# Side-chain changes in a minibinder against a BclA domain protein

The target was the BclA C-terminal domain-containing protein from an unclassified Clostridium.

Target sequence: MGPCTSNRPLAICTAPCNGGGNGGAGFTDYAYIYNLGEQEVEKGTDVKFSNNEILSGGITHTPGEEEIALAKAGVYYIEYYAYAQTPTQFGLYLDGNLISVSTVYSQGNSAAPIMGMAIVRIANPGDLTLRLIDTAGMSTTLMDDKPATSDIDSVTASIVIIRIAD

Starting binder sequence: RKREEITYPANITEEQLEQLYKEAEKNGITGERITYEEFKALNDKYPYGFQQIIKNEKGEKAVLTYDAKKDTVSLRI

A model of the two together, with the target as the first chain:
Amino acid sequence: MGPCTSNRPLAICTAPCNGGGNGGAGFTDYAYIYNLGEQEVEKGTDVKFSNNEILSGGITHTPGEEEIALAKAGVYYIEYYAYAQTPTQFGLYLDGNLISVSTVYSQGNSAAPIMGMAIVRIANPGDLTLRLIDTAGMSTTLMDDKPATSDIDSVTASIVIIRIAD
Amino acid sequence: RKREEITYPANITEEQLEQLYKEAEKNGITGERITYEEFKALNDKYPYGFQQIIKNEKGEKAVLTYDAKKDTVSLRI
Repeated sequence: MGPCTSNRPLAICTAPCNGGGNGGAGFTDYAYIYNLGEQEVEKGTDVKFSNNEILSGGITHTPGEEEIALAKAGVYYIEYYAYAQTPTQFGLYLDGNLISVSTVYSQGNSAAPIMGMAIVRIANPGDLTLRLIDTAGMSTTLMDDKPATSDIDSVTASIVIIRIAD
Repeated sequence: RKREEITYPANITEEQLEQLYKEAEKNGITGERITYEEFKALNDKYPYGFQQIIKNEKGEKAVLTYDAKKDTVSLRI
């Protein structure tokens, strides 16, 4: 009964080589994507992101576009930020459909930040967007409210995406 | 060639609002606009600020902004 020797097609799987694989020490699918500069966003449309800081695994994005492609189903941690001229309501959409009301956040002030965060199940691959669901009037402006003397531009919107589980 | 931003204190007059619309028109941006009465209604409805758009057929825009923190109304082309 030679269990695992492959030359007699039995393989003695005695290679207890602990973790012959990569110990799975971290996440493989993540992204940090942001916008620099002012951007007018009309009510009911999506935020464009000008830059990719980090893209890994099945998360991709083309600078200047709204869509962030998620190639894998799974459970995702997503955090977003915007600094906007008018009161705003944002939410996360997948292929044009609101993912969950739990991704919807509002703030009611002018020239102020808004943050949203959620852990969501994405059942099917698709394009993620950050949508301006509503605002006061017809649009808002994402803006850099840095001190007037600063030579360093500030992020006007950003999104962090981590696939934390299958 | 015109550009920039024309700004008034938020308690603009009807004449001042008309001046903002004329500036948009000078830059070829002639679209649907709100009356002075509608502007005041928006200002009352949205005390923390709002934006309206005037857009021509080419999609070029002028953006009218009430900024509640600065207490101003401005037009940006």

All structures and outcomes described here came from computed predictions rather than measurements.

## 1. Ala68 to Lys

Changing binder Ala68 to Lys greatly reduced predicted binding. In the parent, initially the starting design, this loop alanine only grazed target Ser110. The lysine candidate could not be placed reliably on the target, perhaps because a long, charged side chain was hard to accommodate there.

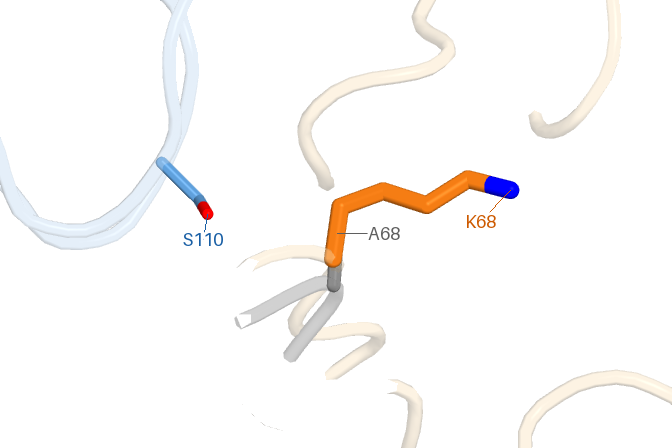
Ala68 to Lys, with the old side chain in gray, the new one in orange and target Ser110 in blue. Dashes in these pictures mark polar contacts in a single prediction; the discussion ignores those that don't recur across predictions.

## 2. Asp67 to Asn

When Asp67 was changed to Asn, the prediction was impaired binding. The aspartate, in binder strand 3, had hydrogen-bonded to target Gln85. Asparagine has a similar shape but gave no dependable complex, suggesting that the charged carboxylate mattered.

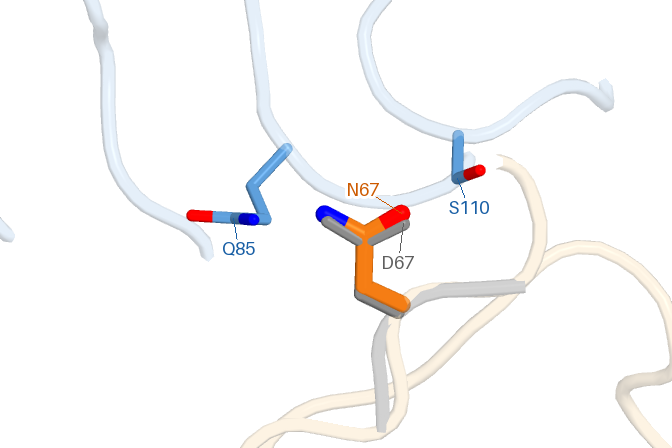
Asp67 to Asn, with target Gln85 and Ser110.

## 3. Arg76 to Phe

Versus the parent, the Arg76 to Phe candidate was predicted to bind far worse. Arg76, in binder strand 4, had formed a salt bridge with target Glu38. A neutral ring cannot replace that charge pairing, which may explain why no convincing binding mode emerged.

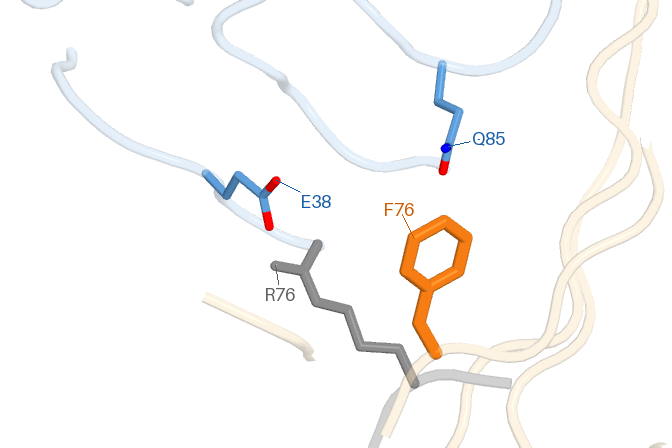
Arg76 to Phe, with target Glu38 and Gln85.

## 4. Tyr48 to Lys, Phe50 to Leu, Ile53 to Trp and Arg76 to His

Predicted binding fell sharply after these four changes. In the parent, Tyr48 had touched the target's Gly108 to Ser110 segment, Phe50 its Ala136, Ile53 its Glu40, Glu42, Met138 and Ser139, and Arg76 its Glu38. The candidate's placement was uncertain, and this comparison could not single out a cause.

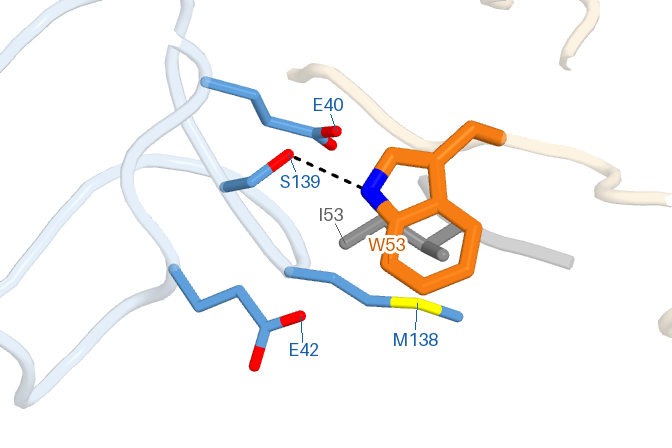
Ile53 to Trp, with target Glu40, Glu42, Met138 and Ser139.

## 5. Asp67 to Ser

With Asp67 changed to Ser, the computed verdict was weaker binding. No reliable complex showed whether the hydrogen bond to target Gln85 survived. Serine, like asparagine, is polar but neutral, reinforcing the inference that this position preferred a negative charge.

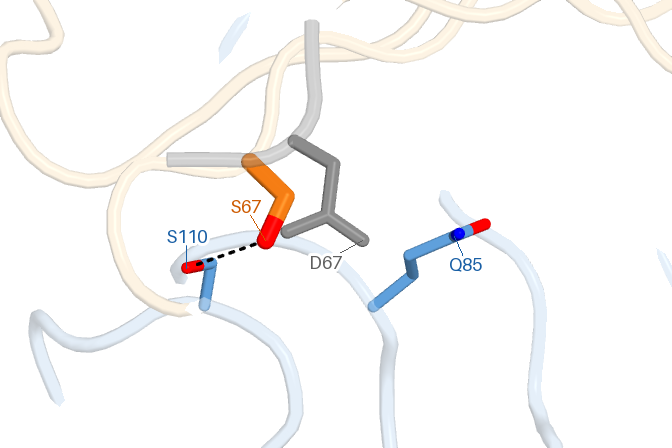
Asp67 to Ser, with target Gln85 and Ser110.

## 6. Arg76 to His

Compared with the parent, Arg76 to His was expected to bind much more weakly. Histidine is shorter and mostly uncharged, probably a poor partner for target Glu38, and the bound arrangement was unresolved. This change alone could have accounted for candidate 4's decline.

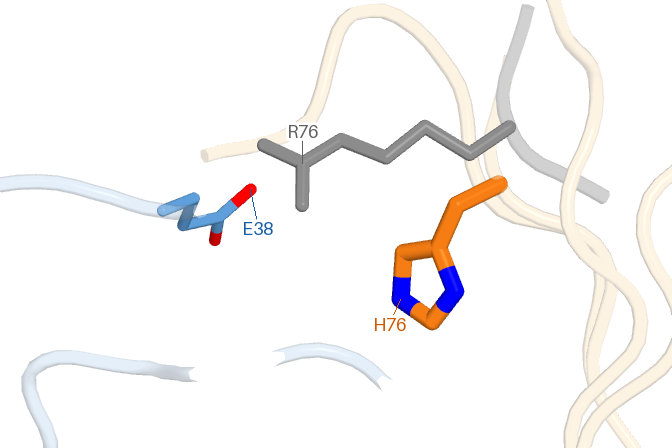
Arg76 to His, with target Glu38.

## 7. Tyr48 to Asn

Predicted binding improved after Tyr48 was changed to Asn. The loop tyrosine had rested against target Gly108 and Asn109, with its backbone hydrogen-bonded to target Ser110. Asparagine instead bonded to the backbone of Gly108, while binder Ile53 lost contact with target Glu40. A smaller residue may have suited this polar stretch better. The candidate became the parent.

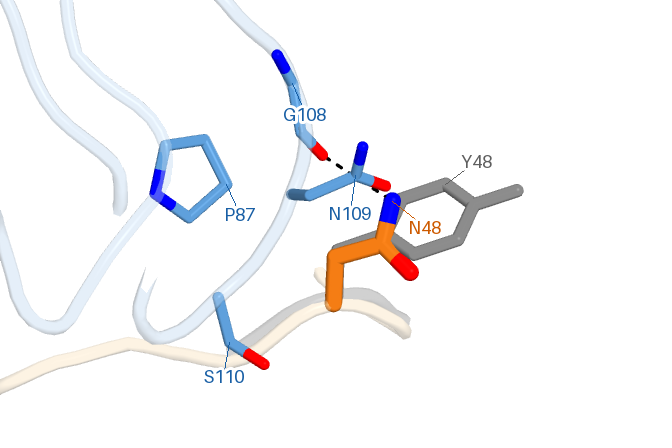
Tyr48 to Asn, with target Pro87, Gly108, Asn109 and Ser110.

## 8. Phe50 to Asn

The Phe50 to Asn candidate was predicted to bind about as well as its parent. Either residue, in binder strand 2, lay against target Ala136, so that contact did not require a ring. Binder Asn48 and Gln51 gained hydrogen bonds, but Gln51 lost its packing against target Thr86. Phe50 was retained.

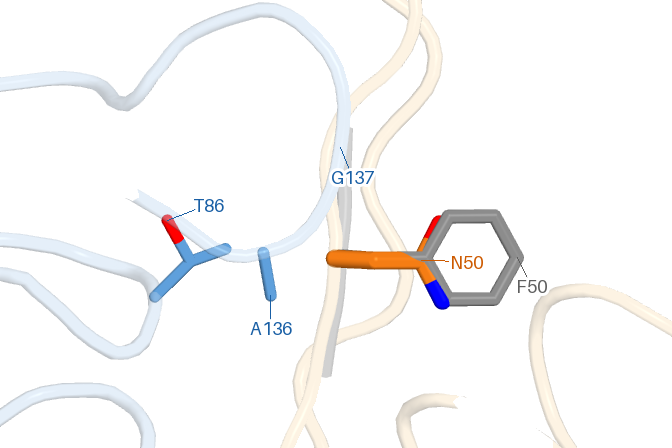
Phe50 to Asn, with target Thr86, Ala136 and Gly137.

## 9. Gln51 to Ala

Changing Gln51 to Ala severely reduced predicted binding. This strand 2 glutamine had paired its backbone with target Ala136 and Met138, packed against target Gln85, Thr86 and Thr140, and hydrogen-bonded to target Thr141. Alanine lacks both the reach and the amide, a likely reason that no credible complex was found.

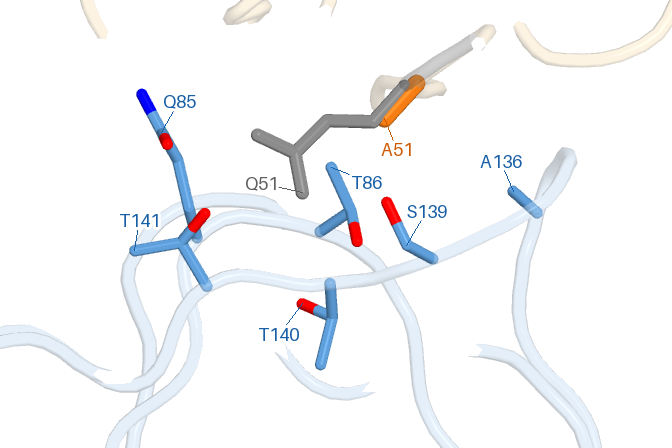
Gln51 to Ala, with target Gln85, Thr86, Thr140 and Thr141.

## 10. Gln51 to Arg

When Gln51 was changed to Arg, the prediction was a large impairment. The candidate had no well-defined position on the target, so length alone was apparently insufficient. Glutamine's amide both donates and accepts hydrogen bonds, whereas arginine's bulkier, charged group only donates, probably a mismatch near target Thr141.

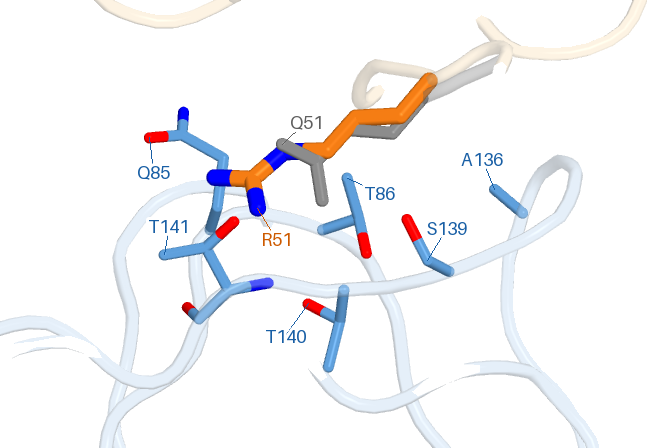
Gln51 to Arg laid onto the parent's pose, with target Gln85, Thr86, Thr140 and Thr141.

## 11. Ile53 to Phe

Relative to the parent, Ile53 to Phe was predicted to bind better. Both strand 2 residues contacted target Glu42, Met138 and Ser139, but the broad ring may have covered them more fully. Elsewhere, binder Asn48 reached target Pro87, binder Lys61 packed against target Glu40, and binder Gln51 exchanged its contact with target Thr86 for a hydrogen bond to the Thr140 backbone. Phe53 was carried forward.

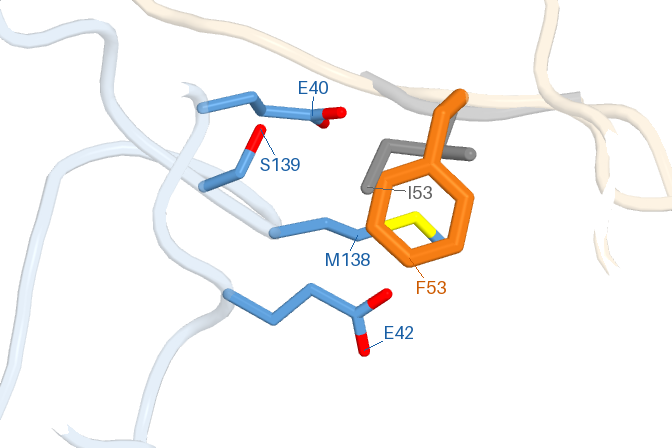
Ile53 to Phe, with target Glu40, Glu42, Met138 and Ser139.

## 12. Gly49 to Leu, Gln51 to Ser, Gln52 to Met and Asp67 to Tyr

Modelled binding dropped steeply after these changes. Binder Gly49 had only brushed the target, while Gln52 had packed against target Met138 and bonded to its backbone. No trustworthy complex remained. Losing Gln51 and Asp67, both already sensitive to replacement, was a plausible cause, although the effects were not separated.

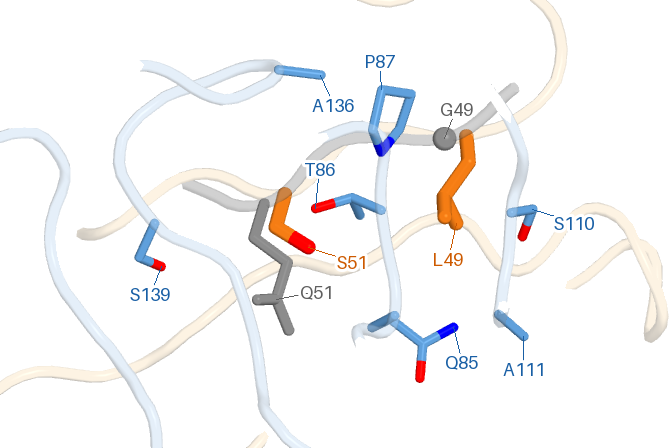
Gln51 to Ser and Gly49 to Leu laid onto the parent's pose, with target Gln85, Thr86, Pro87 and Ala136.

## 13. Asn43 to Arg, Asn48 to Gly, Gly49 to Ala and Val63 to Ile

With these changes introduced, the computed verdict was improved binding. Binder position 43, in helix 2, made no lasting target contact before or after. Gly48 gave up contacts with target Pro87, Gly108 and Asn109 and merely skimmed Ser110. Ala49 settled against target Thr86, and Ile63, like valine, lay against target Glu40.

Among other shifts, binder Arg3 replaced Lys61 in a salt bridge with Glu40, and binder Gln51 rearranged its hydrogen bonds. No single change could be credited, and all four passed into the new parent.

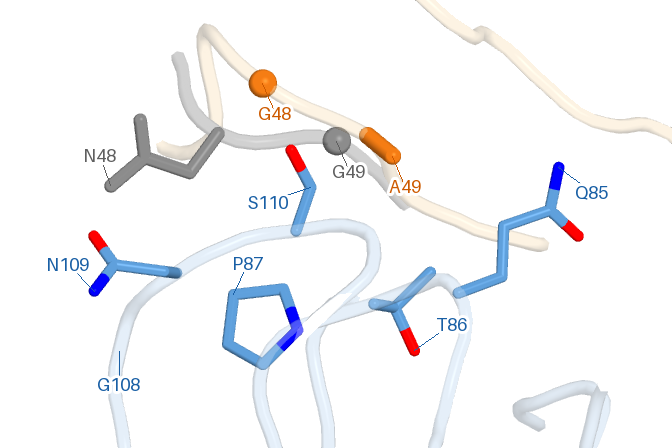
Asn48 to Gly and Gly49 to Ala, with target Thr86, Pro87, Gly108, Asn109 and Ser110.

## 14. Ala49 to Ile, Gln51 to Val, Gln52 to Met and Lys61 to His

Against its parent, this candidate was predicted to bind far worse. It put a branched side chain where alanine had met target Thr86, removed both glutamine amides, and replaced the lysine that paired with target Glu42. Its binding mode was uncertain. Any of these changes could have contributed, though earlier results made the loss of Gln51 a likely factor.

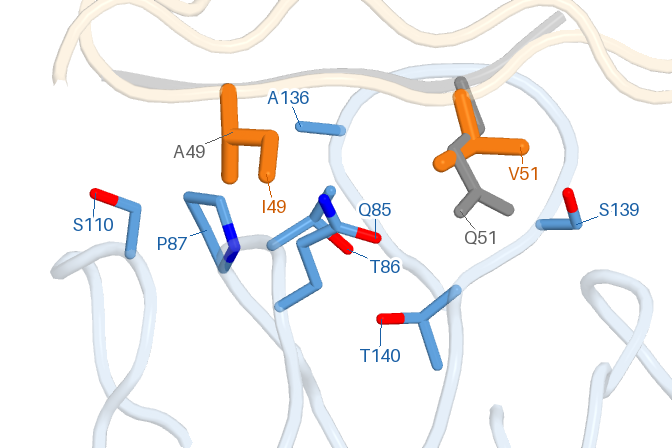
Gln51 to Val and Ala49 to Ile laid onto the parent's pose, with target Thr86, Pro87, Ser139 and Thr140.

## 15. Ile63 to Tyr

Predicted binding strengthened after Ile63 was changed to Tyr. Both strand 3 residues leaned on target Glu40. Tyrosine offers a broader surface and a polar tip, but the contacts did not explain the gain: binder Gln51 lost hydrogen bonds to target Gln85 and Thr140, and binder Lys55 lost its salt bridge to target Glu42. Tyr63 was kept.

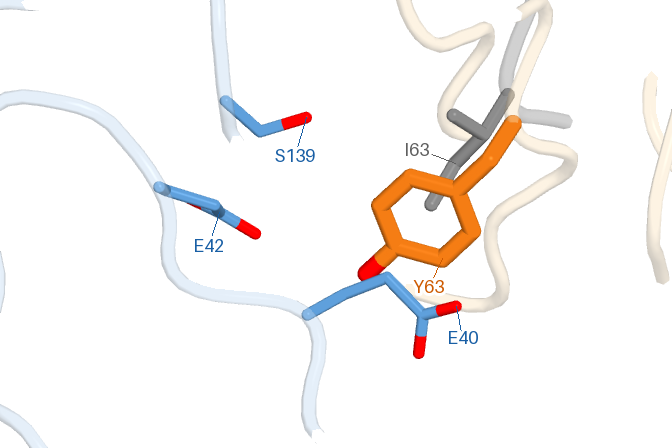
Ile63 to Tyr, with target Glu40, Glu42 and Ser139.

## 16. Phe50 to Leu

When Phe50 was changed to Leu, the prediction was poorer binding. Leucine preserved the contact with target Ala136, leaving the decline unexplained. Because asparagine had been tolerated in an earlier parent, a simple need for size or aromaticity did not fit. Phe50 stayed.

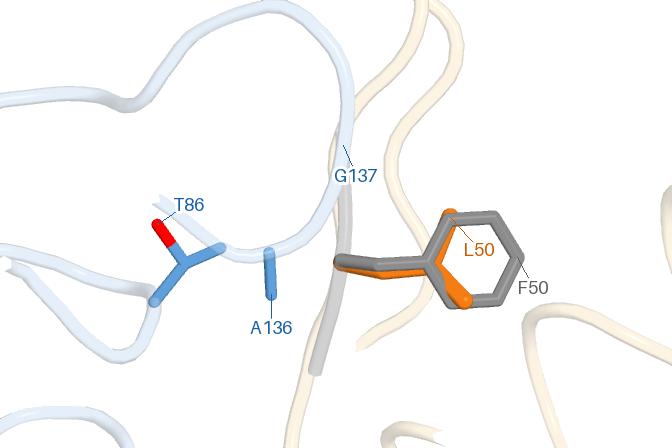
Phe50 to Leu, with target Thr86, Ala136 and Gly137.

## 17. Arg76 to Glu

Versus the parent, Arg76 to Glu was expected to bind far more weakly. The arginine by now formed salt bridges with target Glu38 and Glu40. Glutamate placed a negative charge beside both, presumably turning attraction into repulsion, and the change was not kept.

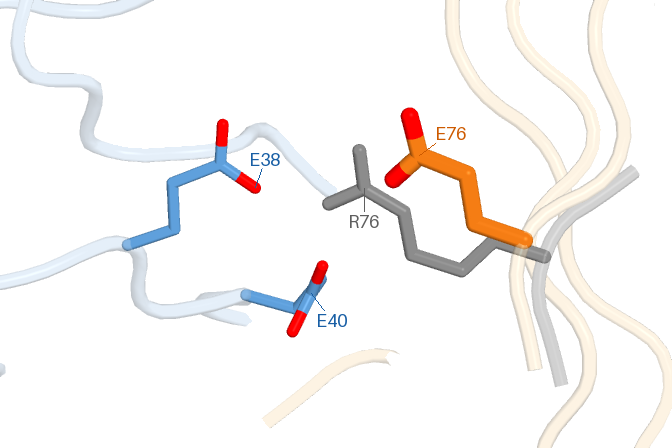
Arg76 to Glu, with target Glu38 and Glu40.

## The resulting design and what the predictions favored

Candidate 15 was the best overall, with a confidently modelled interface and far better predicted binding than the starting design. Its net changes were Asn43 to Arg, Tyr48 to Gly, Gly49 to Ala, Ile53 to Phe and Val63 to Tyr.

Final binder sequence: RKREEITYPANITEEQLEQLYKEAEKNGITGERITYEEFKALRDKYPGAFQQFIKNEKGEKAYLTYDAKKDTVSLRI

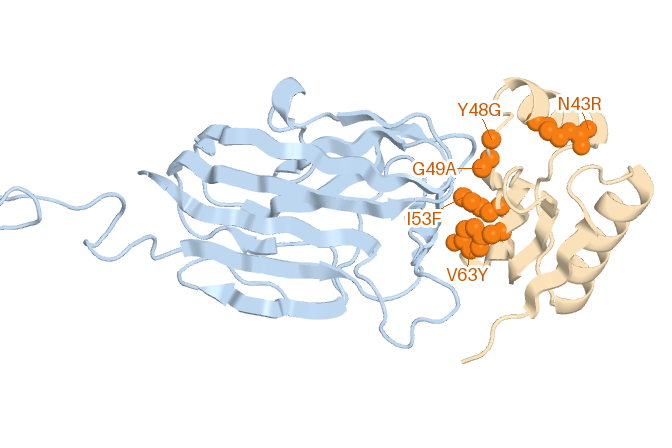
The final complex, with the target in pale blue, the binder in pale orange and side chains that differ from the start as orange spheres.

The predictions favored a binder whose strand 2 paired with the target backbone at Ala136 and Met138, with a glutamine at position 51 to hydrogen-bond to target Ser139 and Thr141. They also favored arginine at 76 opposite target Glu38 and Glu40, aspartate at 67 for target Gln85, and aromatic residues at 53 and 63 over the target surface around Glu40, Glu42 and Met138. Residues smaller than tyrosine suited position 48, although Gly48 and Ala49 were tested only within a group. Binder Gln52 and Lys61 kept their contacts with target Met138 and Glu42, but were never changed alone.

On the same predicted evidence, the changes to avoid were replacing Gln51, removing or reversing the charge at 76, neutralizing Asp67, and introducing lysine at 68 or leucine at 50.